User: The target is a polymerase beta nucleotidyltransferase domain-containing protein from Euryarchaeota.

Target sequence: MDKKRVLESIGFILDGFDEIDLAYVFGSFLKRDDFHDIDLAIHLCREKSPYERFKFSGKVARDLEEGVEPRMEFDVRILNYAPVYFQYEVISNGIVVLERDQENRIDFEAHLISEYLDLKHMYDRLDRAFLARA

Starting nanobody, numbered sequentially: EVQLLESGGGEVQPGGSLRLSCAASGSIAGVRYLSWYRQAPGKQREWVSTIGYRGYKYYAESVKGRFTISRDNAKNTLYLQMSSLRAEDTAVYYCARIESAAWNRPDGVDYWGQGTLVTVKP

This is the structural model for those sequences.
């Protein structure tokens, strides 16, 4: 399997969705040869209701399965609505496969990193002190 | 119904250049993928290049660096600029319109042109 060709195909297919302005591949596809599916995080330039998010993610996944060779399953997550710690993990460990505007991506990542660091200490404390939070 | 008509084919010496055109009967402005394919005598139709909705371009390894795909949405025309032509480039060249995600496979093509012959003399 040529992972570079697969990543290029993903970016090319995602380019056809006007609402996607940034996308990352992350997870086991980048790290292992025995992965089962491809993890994809997409950033939208428009808001969507929960039903619209479900439908849109499904359509993106189906198009990727149709257009990427060899055929593989895709786990498509919408970054806009994900928790800050997940967004941080994606930008830190993922590979950009689509960006409409490099300056916008850099600004997004810089703001997210700042937000994550402001909250890091609270997240580390709260995972051991759940009842103290209530 | 969409109709695609290629032109610009002909005979050329090795190292020469040709520009193929593909005129579409309807608007191509929103068309997801426009492609060139080619078929040499006795061979299967093979993918050459695709240009996406936003202008991203992708090429088969055998033509990368020598061919340039482009689209003019105002004129409803797809182009293929071919340079440094070789005998192996001799084929009938087909314009293709793709509405699905299958951007580089013949079975994903929704509309084909009639073809234009390019002959590179040995």
């Amino acid at each position: 399997m040529d992972k570079k060709r697969v990543l290029e195909s993903i970016g090319f297919i995602l380019d056809g969705f006007d609402e996607i302005d940034l996308a990352y591949v992350f997870g086991s596809f980048l790290k292992r040869d025995d992965f089962h599916d491809i993890d994809l995080a997409i950033h939208l330039c428009r808001e969507k209701s929960p039903y619209e998010r479900f439908k849109f993610s499904g359509k993106v996944a189906r198009d990727l399965e149709e257009g990427v060779e060899p055929r593989m399953e895709f786990d498509v997550r919408i970054l806009n609505y994900a928790p800050v710690y997940f967004q941080y993990e994606v930008i830190s460990n993922g590979i950009v496969v689509l960006e409409r505007d490099q300056e916008n991506r850099i600004d997004f990542e810089a703001h997210l990193i700042s937000e994550y660091l402001d909250l890091k200490h609270m997240y580390d404390r709260l995972d051991r002190a759940f009842l103290a939070r209530a | 119904e969409v109709q695609l008509l290629e032109s610009g084919g002909g005979e050329v010496q090795p190292g020469g250049s040709l520009r193929l055109s593909c005129a579409a009967s309807g608007s191509i402005a929103g068309v997801r993928y426009l492609s060139w394919y080619r078929q040499a005598p006795g061979k299967q139709r093979e993918w050459v290049s695709t240009i996406g909705y936003r202008g991203y371009k992708y090429y088969a390894e055998s033509v990368k660096g020598r061919f340039t795909i482009s689209r003019d949405n105002a004129k409803n025309t797809l182009y293929l600029q071919m340079s440094s032509l070789r005998a192996e480039d001799t084929a009938v060249y087909y314009c293709a319109r793709i509405e699905s995600a299958a951007w580089n496979r013949p079975d994903g093509v929704d509309y084909w042109g009639q073809g234009t012959l390019v002959t590179v003399k040995p």

Reply: The structures and effects that follow are all model predictions, untested by experiment.

User: The binder's Ala102, in CDR3, grazes target Glu66 and Gly67. If A102S were made, would binding suffer?

Reply: Yes, predicted binding suffers, so the parent stays. The variant has no reliable pose, leaving the cause unclear.

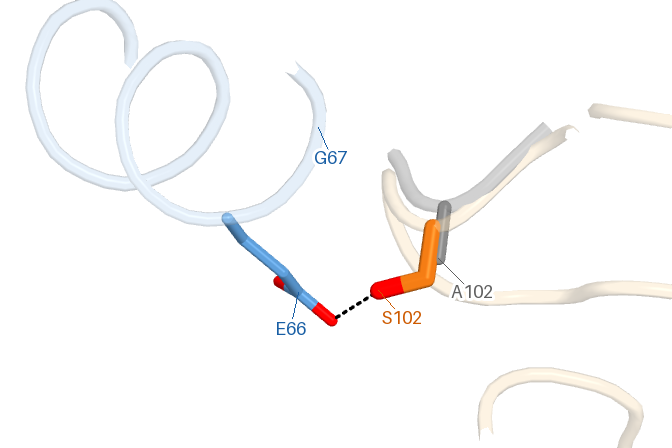
A102S beside Glu66 and Gly67, with the old side chain gray, the new one orange and target residues blue. Throughout, dashed lines are the polar contacts of just the one model drawn; the description keeps to bonds found in a majority of the models.

User: The binder's Arg32 forms a salt bridge with target Asp63 near Lys59, and its Tyr58 hydrogen-bonds to target Glu8. Could R32M with Y58G boost affinity?

Reply: No, predicted binding drops sharply, with no dependable pose. Losing either the salt bridge or the ring could be responsible.

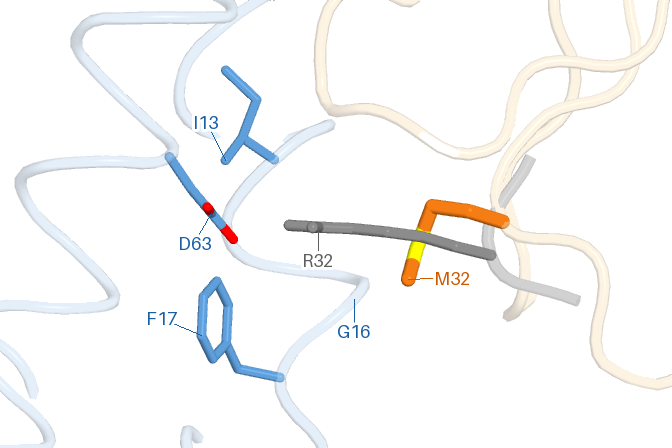
R32M with target Ile13, Gly16, Phe17 and Asp63.

User: Tyr33, in CDR1, rests against target Phe12. Is it correct to say that Y33I outperforms the parent?

Reply: No, it is predicted to underperform badly, and its placement is uncertain. A shorter, branched side chain probably cannot replace the contact between aromatic rings.

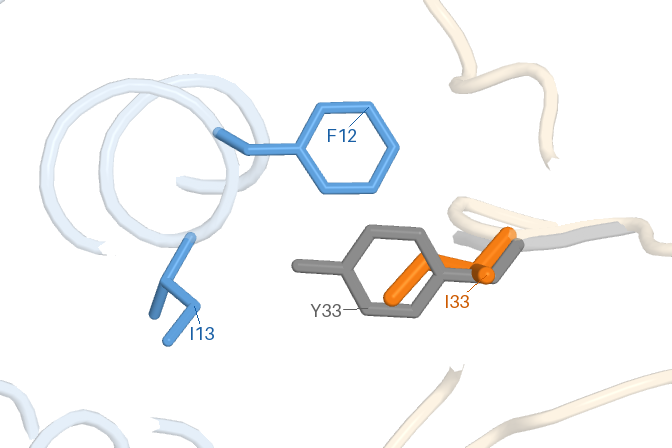
Y33I overlaid on the parent's pose, with target Phe12 and Ile13.

User: Arg54, in CDR2, lies against target Asp15 and Arg100 and forms a salt bridge with Asp18. Does R54Y represent an improvement?

Reply: No, a large predicted regression, without a trustworthy pose. The two aspartates may favor a positive partner, despite the nearby Arg100.

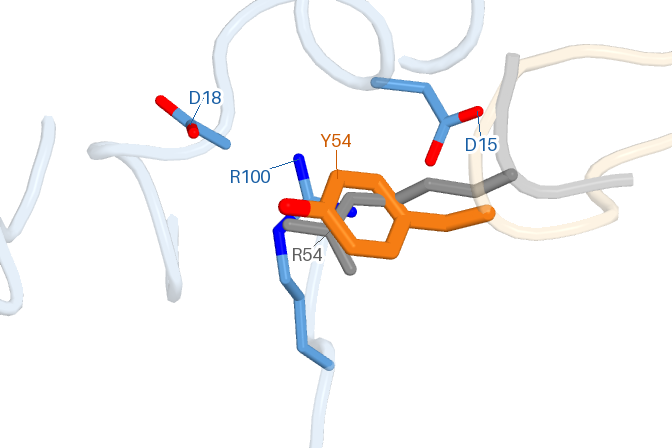
R54Y with target Asp15, Asp18 and Arg100.

User: The binder's Tyr58 touches target Glu8 and hydrogen-bonds to it. Up, down, or flat: binding after Y58F?

Reply: Up, in the prediction, making this the parent. Phe58 gives up the hydrogen bond but lies against target Arg5, Glu8, Ser9 and Phe12, while the binder's Glu61 and Tyr59 backbone also engage Arg5. This helical patch seems to prefer a nonpolar ring.

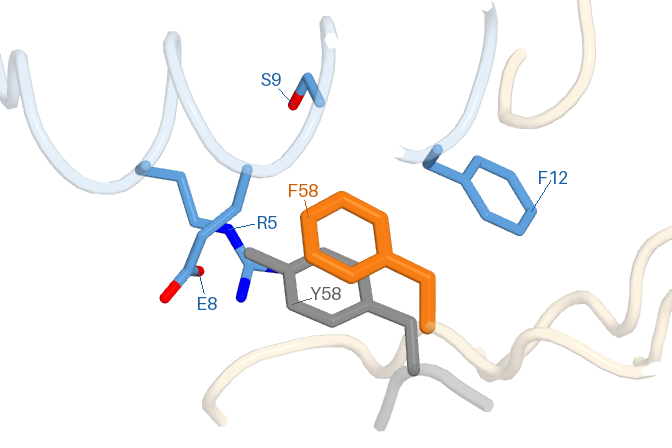
Y58F with target Arg5, Glu8, Ser9 and Phe12.

User: The binder's Arg54 pairs with target Asp18, and its Arg105 hydrogen-bonds to the backbone of target Glu66. If R54W and R105W were made, would binding suffer?

Reply: Yes, predicted binding suffers greatly, and no clear pose emerges. Trading two positive charges for bulky rings plausibly suits this acidic surface poorly.

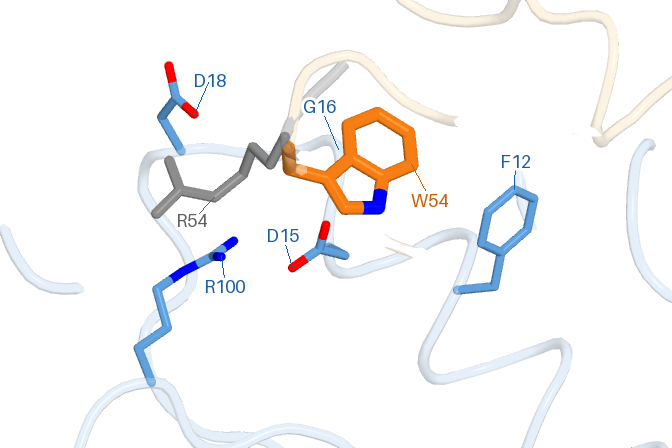
R54W overlaid on the parent's pose, near target Asp15, Asp18 and Arg100.

User: The binder's Tyr33 and Tyr56 both contact target Phe12, and Tyr56 also meets Asp15. Could Y33P with Y56W boost affinity?

Reply: No, computed binding falls steeply, with no settled pose. Proline may distort CDR1, or tryptophan may crowd the target helix; this step cannot separate them.

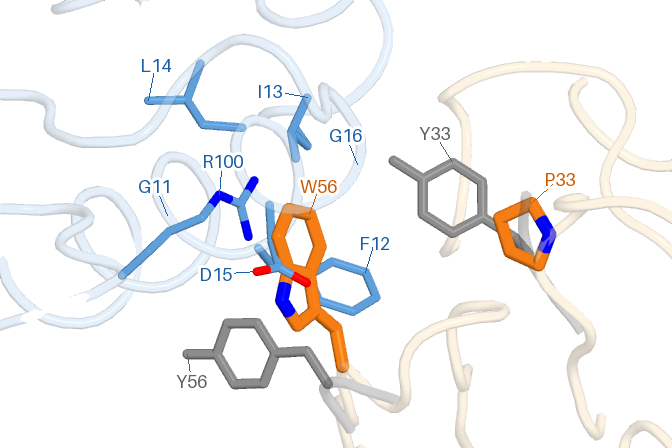
Y56W and Y33P overlaid on the parent's pose, near target Phe12, Ile13 and Asp15.

User: Asn104, in CDR3, only brushes target Gly67 and Glu69. Is it correct that N104F outperforms the parent?

Reply: No, it is predicted to underperform. Phe104 covers target Gly67, Val68 and Glu69, but other binder residues lose contacts with Arg5, Ser9 and Ile13. Accommodating the ring may loosen the remaining interface.

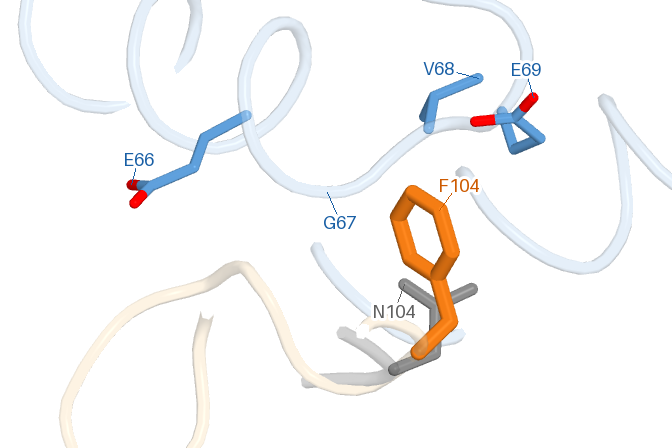
N104F with target Glu66, Gly67, Val68 and Glu69.

User: The binder's Lys57 skims target Phe12, while its Trp103 contacts Phe12 and Ile13 and hydrogen-bonds to the Gly67 backbone. Does K57T with W103F represent an improvement?

Reply: Yes, a predicted improvement, and both carry forward. Thr57 remains peripheral, and Phe103 sits against target Phe12, Ile13 and Gly67. The binder's Asn104 takes over the Gly67 hydrogen bond, and its Lys64 gains a salt bridge with target Glu8. The smaller ring may fit better, but neither substitution is tested alone.

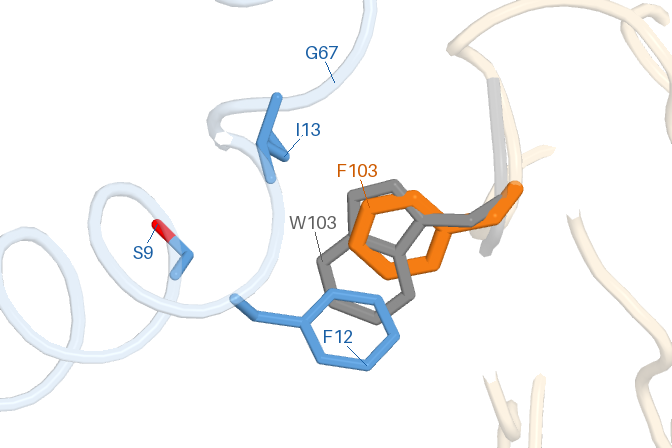
W103F with target Ser9, Phe12, Ile13 and Gly67.

User: The binder's Phe103 now covers target Phe12, Ile13 and Gly67. Up, down, or flat: binding after F103N?

Reply: Far down, by prediction, with no reliable pose. A small polar amide is probably a poor partner for this hydrophobic patch.

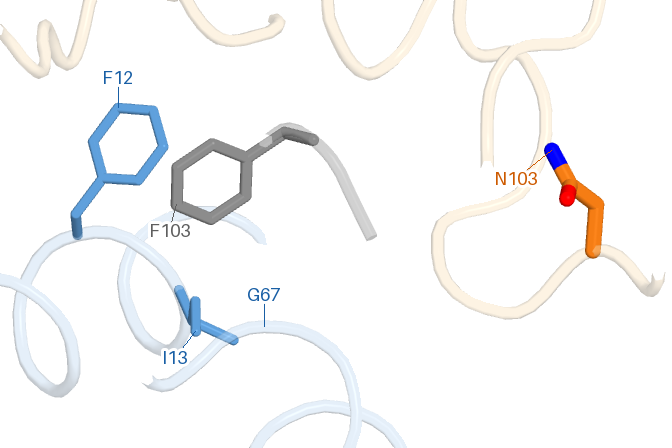
F103N overlaid on the parent's pose, with target Phe12, Ile13 and Gly67.

User: The binder's Phe58 spans target Arg5, Glu8, Ser9 and Phe12. If F58H were made, would binding suffer?

Reply: Yes, modelled binding suffers. His58 keeps only the Phe12 contact, and the binder's Tyr59 loses its hydrogen bond to target Arg5. The smaller, more polar ring apparently covers the helix less well.

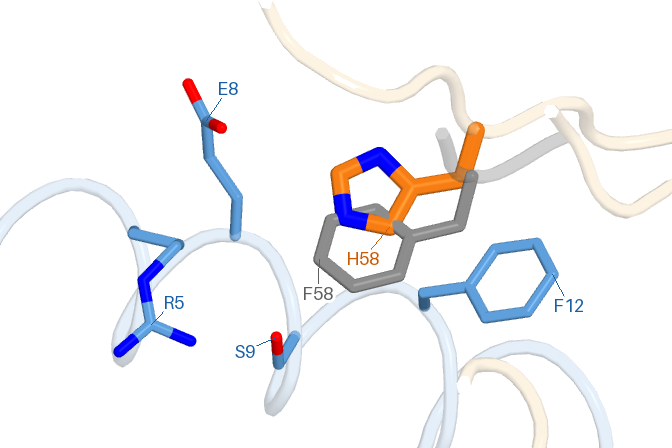
F58H with target Arg5, Glu8, Ser9 and Phe12.

User: The binder's Arg32 pairs with target Asp63, and its Ala101 nestles against Asp63 and Glu66. Could R32N with A101N boost affinity?

Reply: No, expected binding is much weaker, and the pose changes. Asn32 makes no consistent contact, while Asn101 meets target Ile91, Glu109 and Ile113. Together the substitutions may undo the anchoring around Asp63.

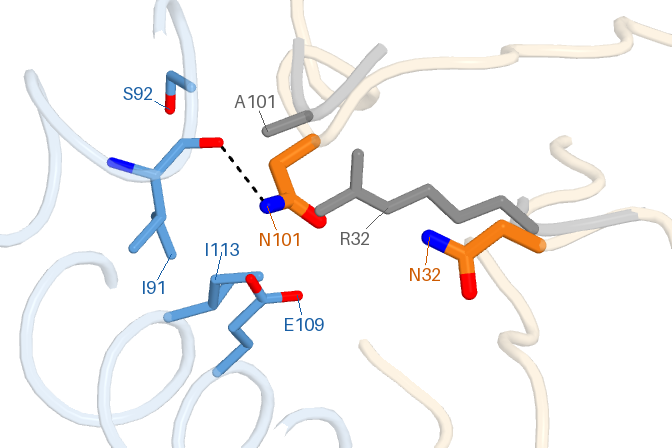
A101N and R32N, with the parent overlaid on the variant's pose, near target Ile91, Ser92, Glu109 and Ile113.

User: Is it correct that A101Y, replacing that same alanine against target Asp63 and Glu66, outperforms the parent?

Reply: No, it underperforms in the prediction. Tyr101 additionally reaches target Ile13 and Phe17, but the binder's Arg32 loses its salt bridge to Asp63. The added bulk may displace a more valuable interaction.

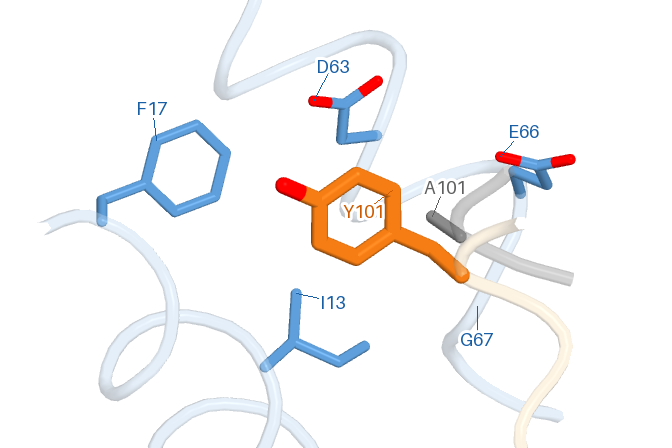
A101Y with target Ile13, Phe17, Asp63 and Glu66.

User: The binder's Arg54 pairs with target Asp18, and its Ala101 touches Asp63 and Glu66. Does R54H with A101N represent an improvement?

Reply: No, a large computed regression. His54 hydrogen-bonds to target Asp18 and the Asp15 backbone, and Asn101 to Asp63 and Glu66. These bonds may not repay the lost salt bridge and the cost of burying polar groups, though each substitution's share is unknown.

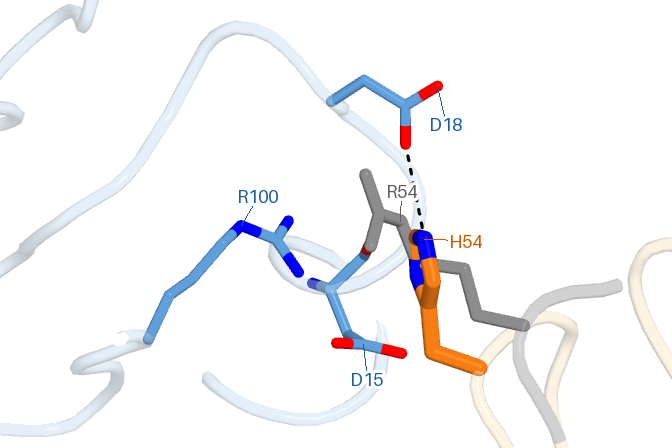
R54H with target Asp15, Asp18 and Arg100.

User: The binder's Phe58 lies along target Arg5, Glu8, Ser9 and Phe12. Up, down, or flat: binding after F58Y?

Reply: Down, as modelled. Tyr58 keeps those contacts and hydrogen-bonds to the Arg5 backbone, while the binder's Asn104 loses its bond to target Gly67. The local contacts do not explain the decline; burying the hydroxyl may be costly.

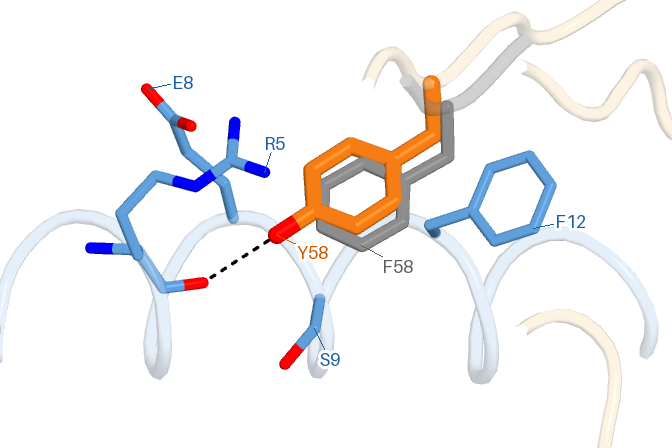
F58Y with target Arg5, Glu8, Ser9 and Phe12.

User: In CDR2, Gly52 hardly reaches target Phe12, while Tyr53 rests on target Gly16 and hydrogen-bonds to Asp18. If G52R and Y53F were made, would binding suffer?

Reply: Yes, predicted binding suffers severely, and the pose is uncertain. Arginine may lack room, and phenylalanine has no hydroxyl to offer Asp18; either could matter.

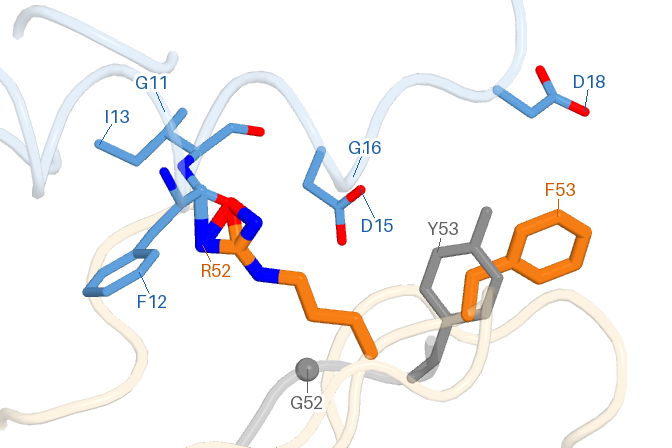
G52R and Y53F near target Phe12, Gly16 and Asp18.

User: The binder's Tyr56 leans on target Phe12 and Asp15. Could Y56A boost affinity?

Reply: Yes, it is predicted to boost binding, and this becomes the parent. Ala56 keeps both contacts, and the binder's Arg54 again touches target Arg100. A methyl group seems sufficient, perhaps letting CDR2 settle more comfortably.

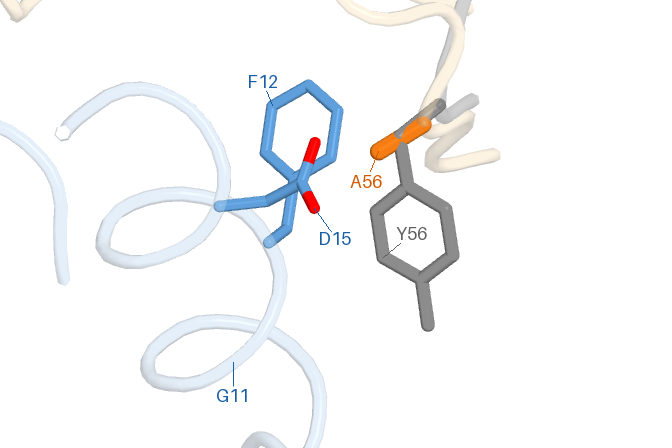
Y56A with target Gly11, Phe12 and Asp15.

User: The binder's Tyr33 still contacts target Phe12. Is it correct that Y33W outperforms the parent?

Reply: No, it is expected to underperform. Trp33 touches both Phe12 and Ile13 on the target, so the contacts give no clear reason; the larger ring may fit awkwardly.

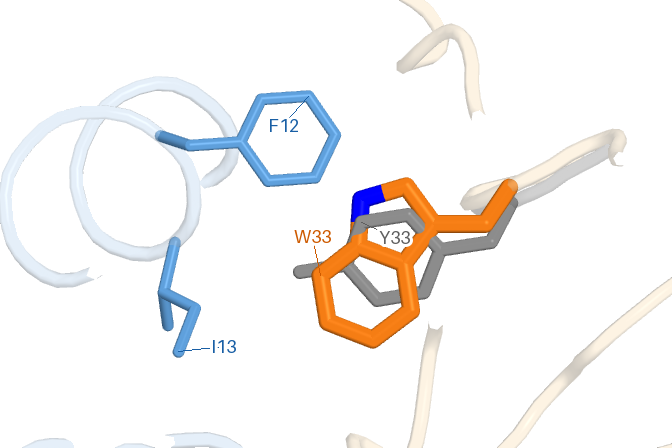
Y33W with target Phe12 and Ile13.

User: Which design ranks best overall?

Reply: The one carrying Y56A, K57T, Y58F and W103F, which has a confidently modelled interface and is predicted to bind far better than the start.

Its sequence: EVQLLESGGGEVQPGGSLRLSCAASGSIAGVRYLSWYRQAPGKQREWVSTIGYRGATFYAESVKGRFTISRDNAKNTLYLQMSSLRAEDTAVYYCARIESAAFNRPDGVDYWGQGTLVTVKP

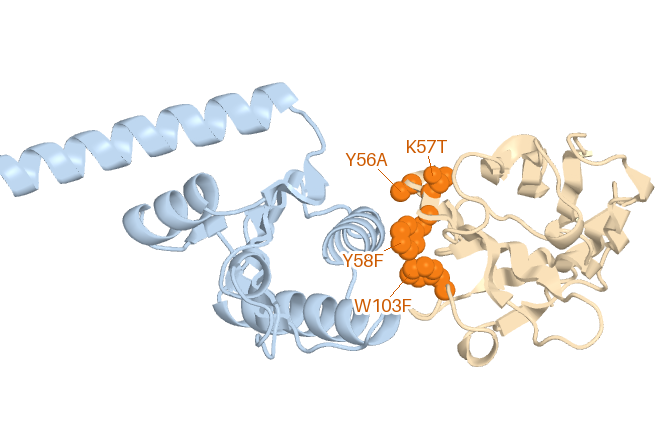
The final complex, with the target pale blue, the binder pale orange and side chains that differ from the start as orange spheres.

User: What does this target want from a binder?

Reply: The predictions favor well-sized aromatic rings around target Phe12: tyrosine at binder position 33 and phenylalanine at 58 and 103. They prefer alanine to the alternatives tried at 56, 101 and 102. Around this core, they favor the binder's Arg54 paired with target Asp18. Its Arg32, facing target Asp63, and Arg105, facing Glu66, also look worth keeping, as do its Gly52 and Tyr53, though these four are only changed in double substitutions.

The predictions disfavor polar groups on the ring at 58, a small polar residue at 103, and extra bulk at 33, 101 or 104, even when it adds contacts.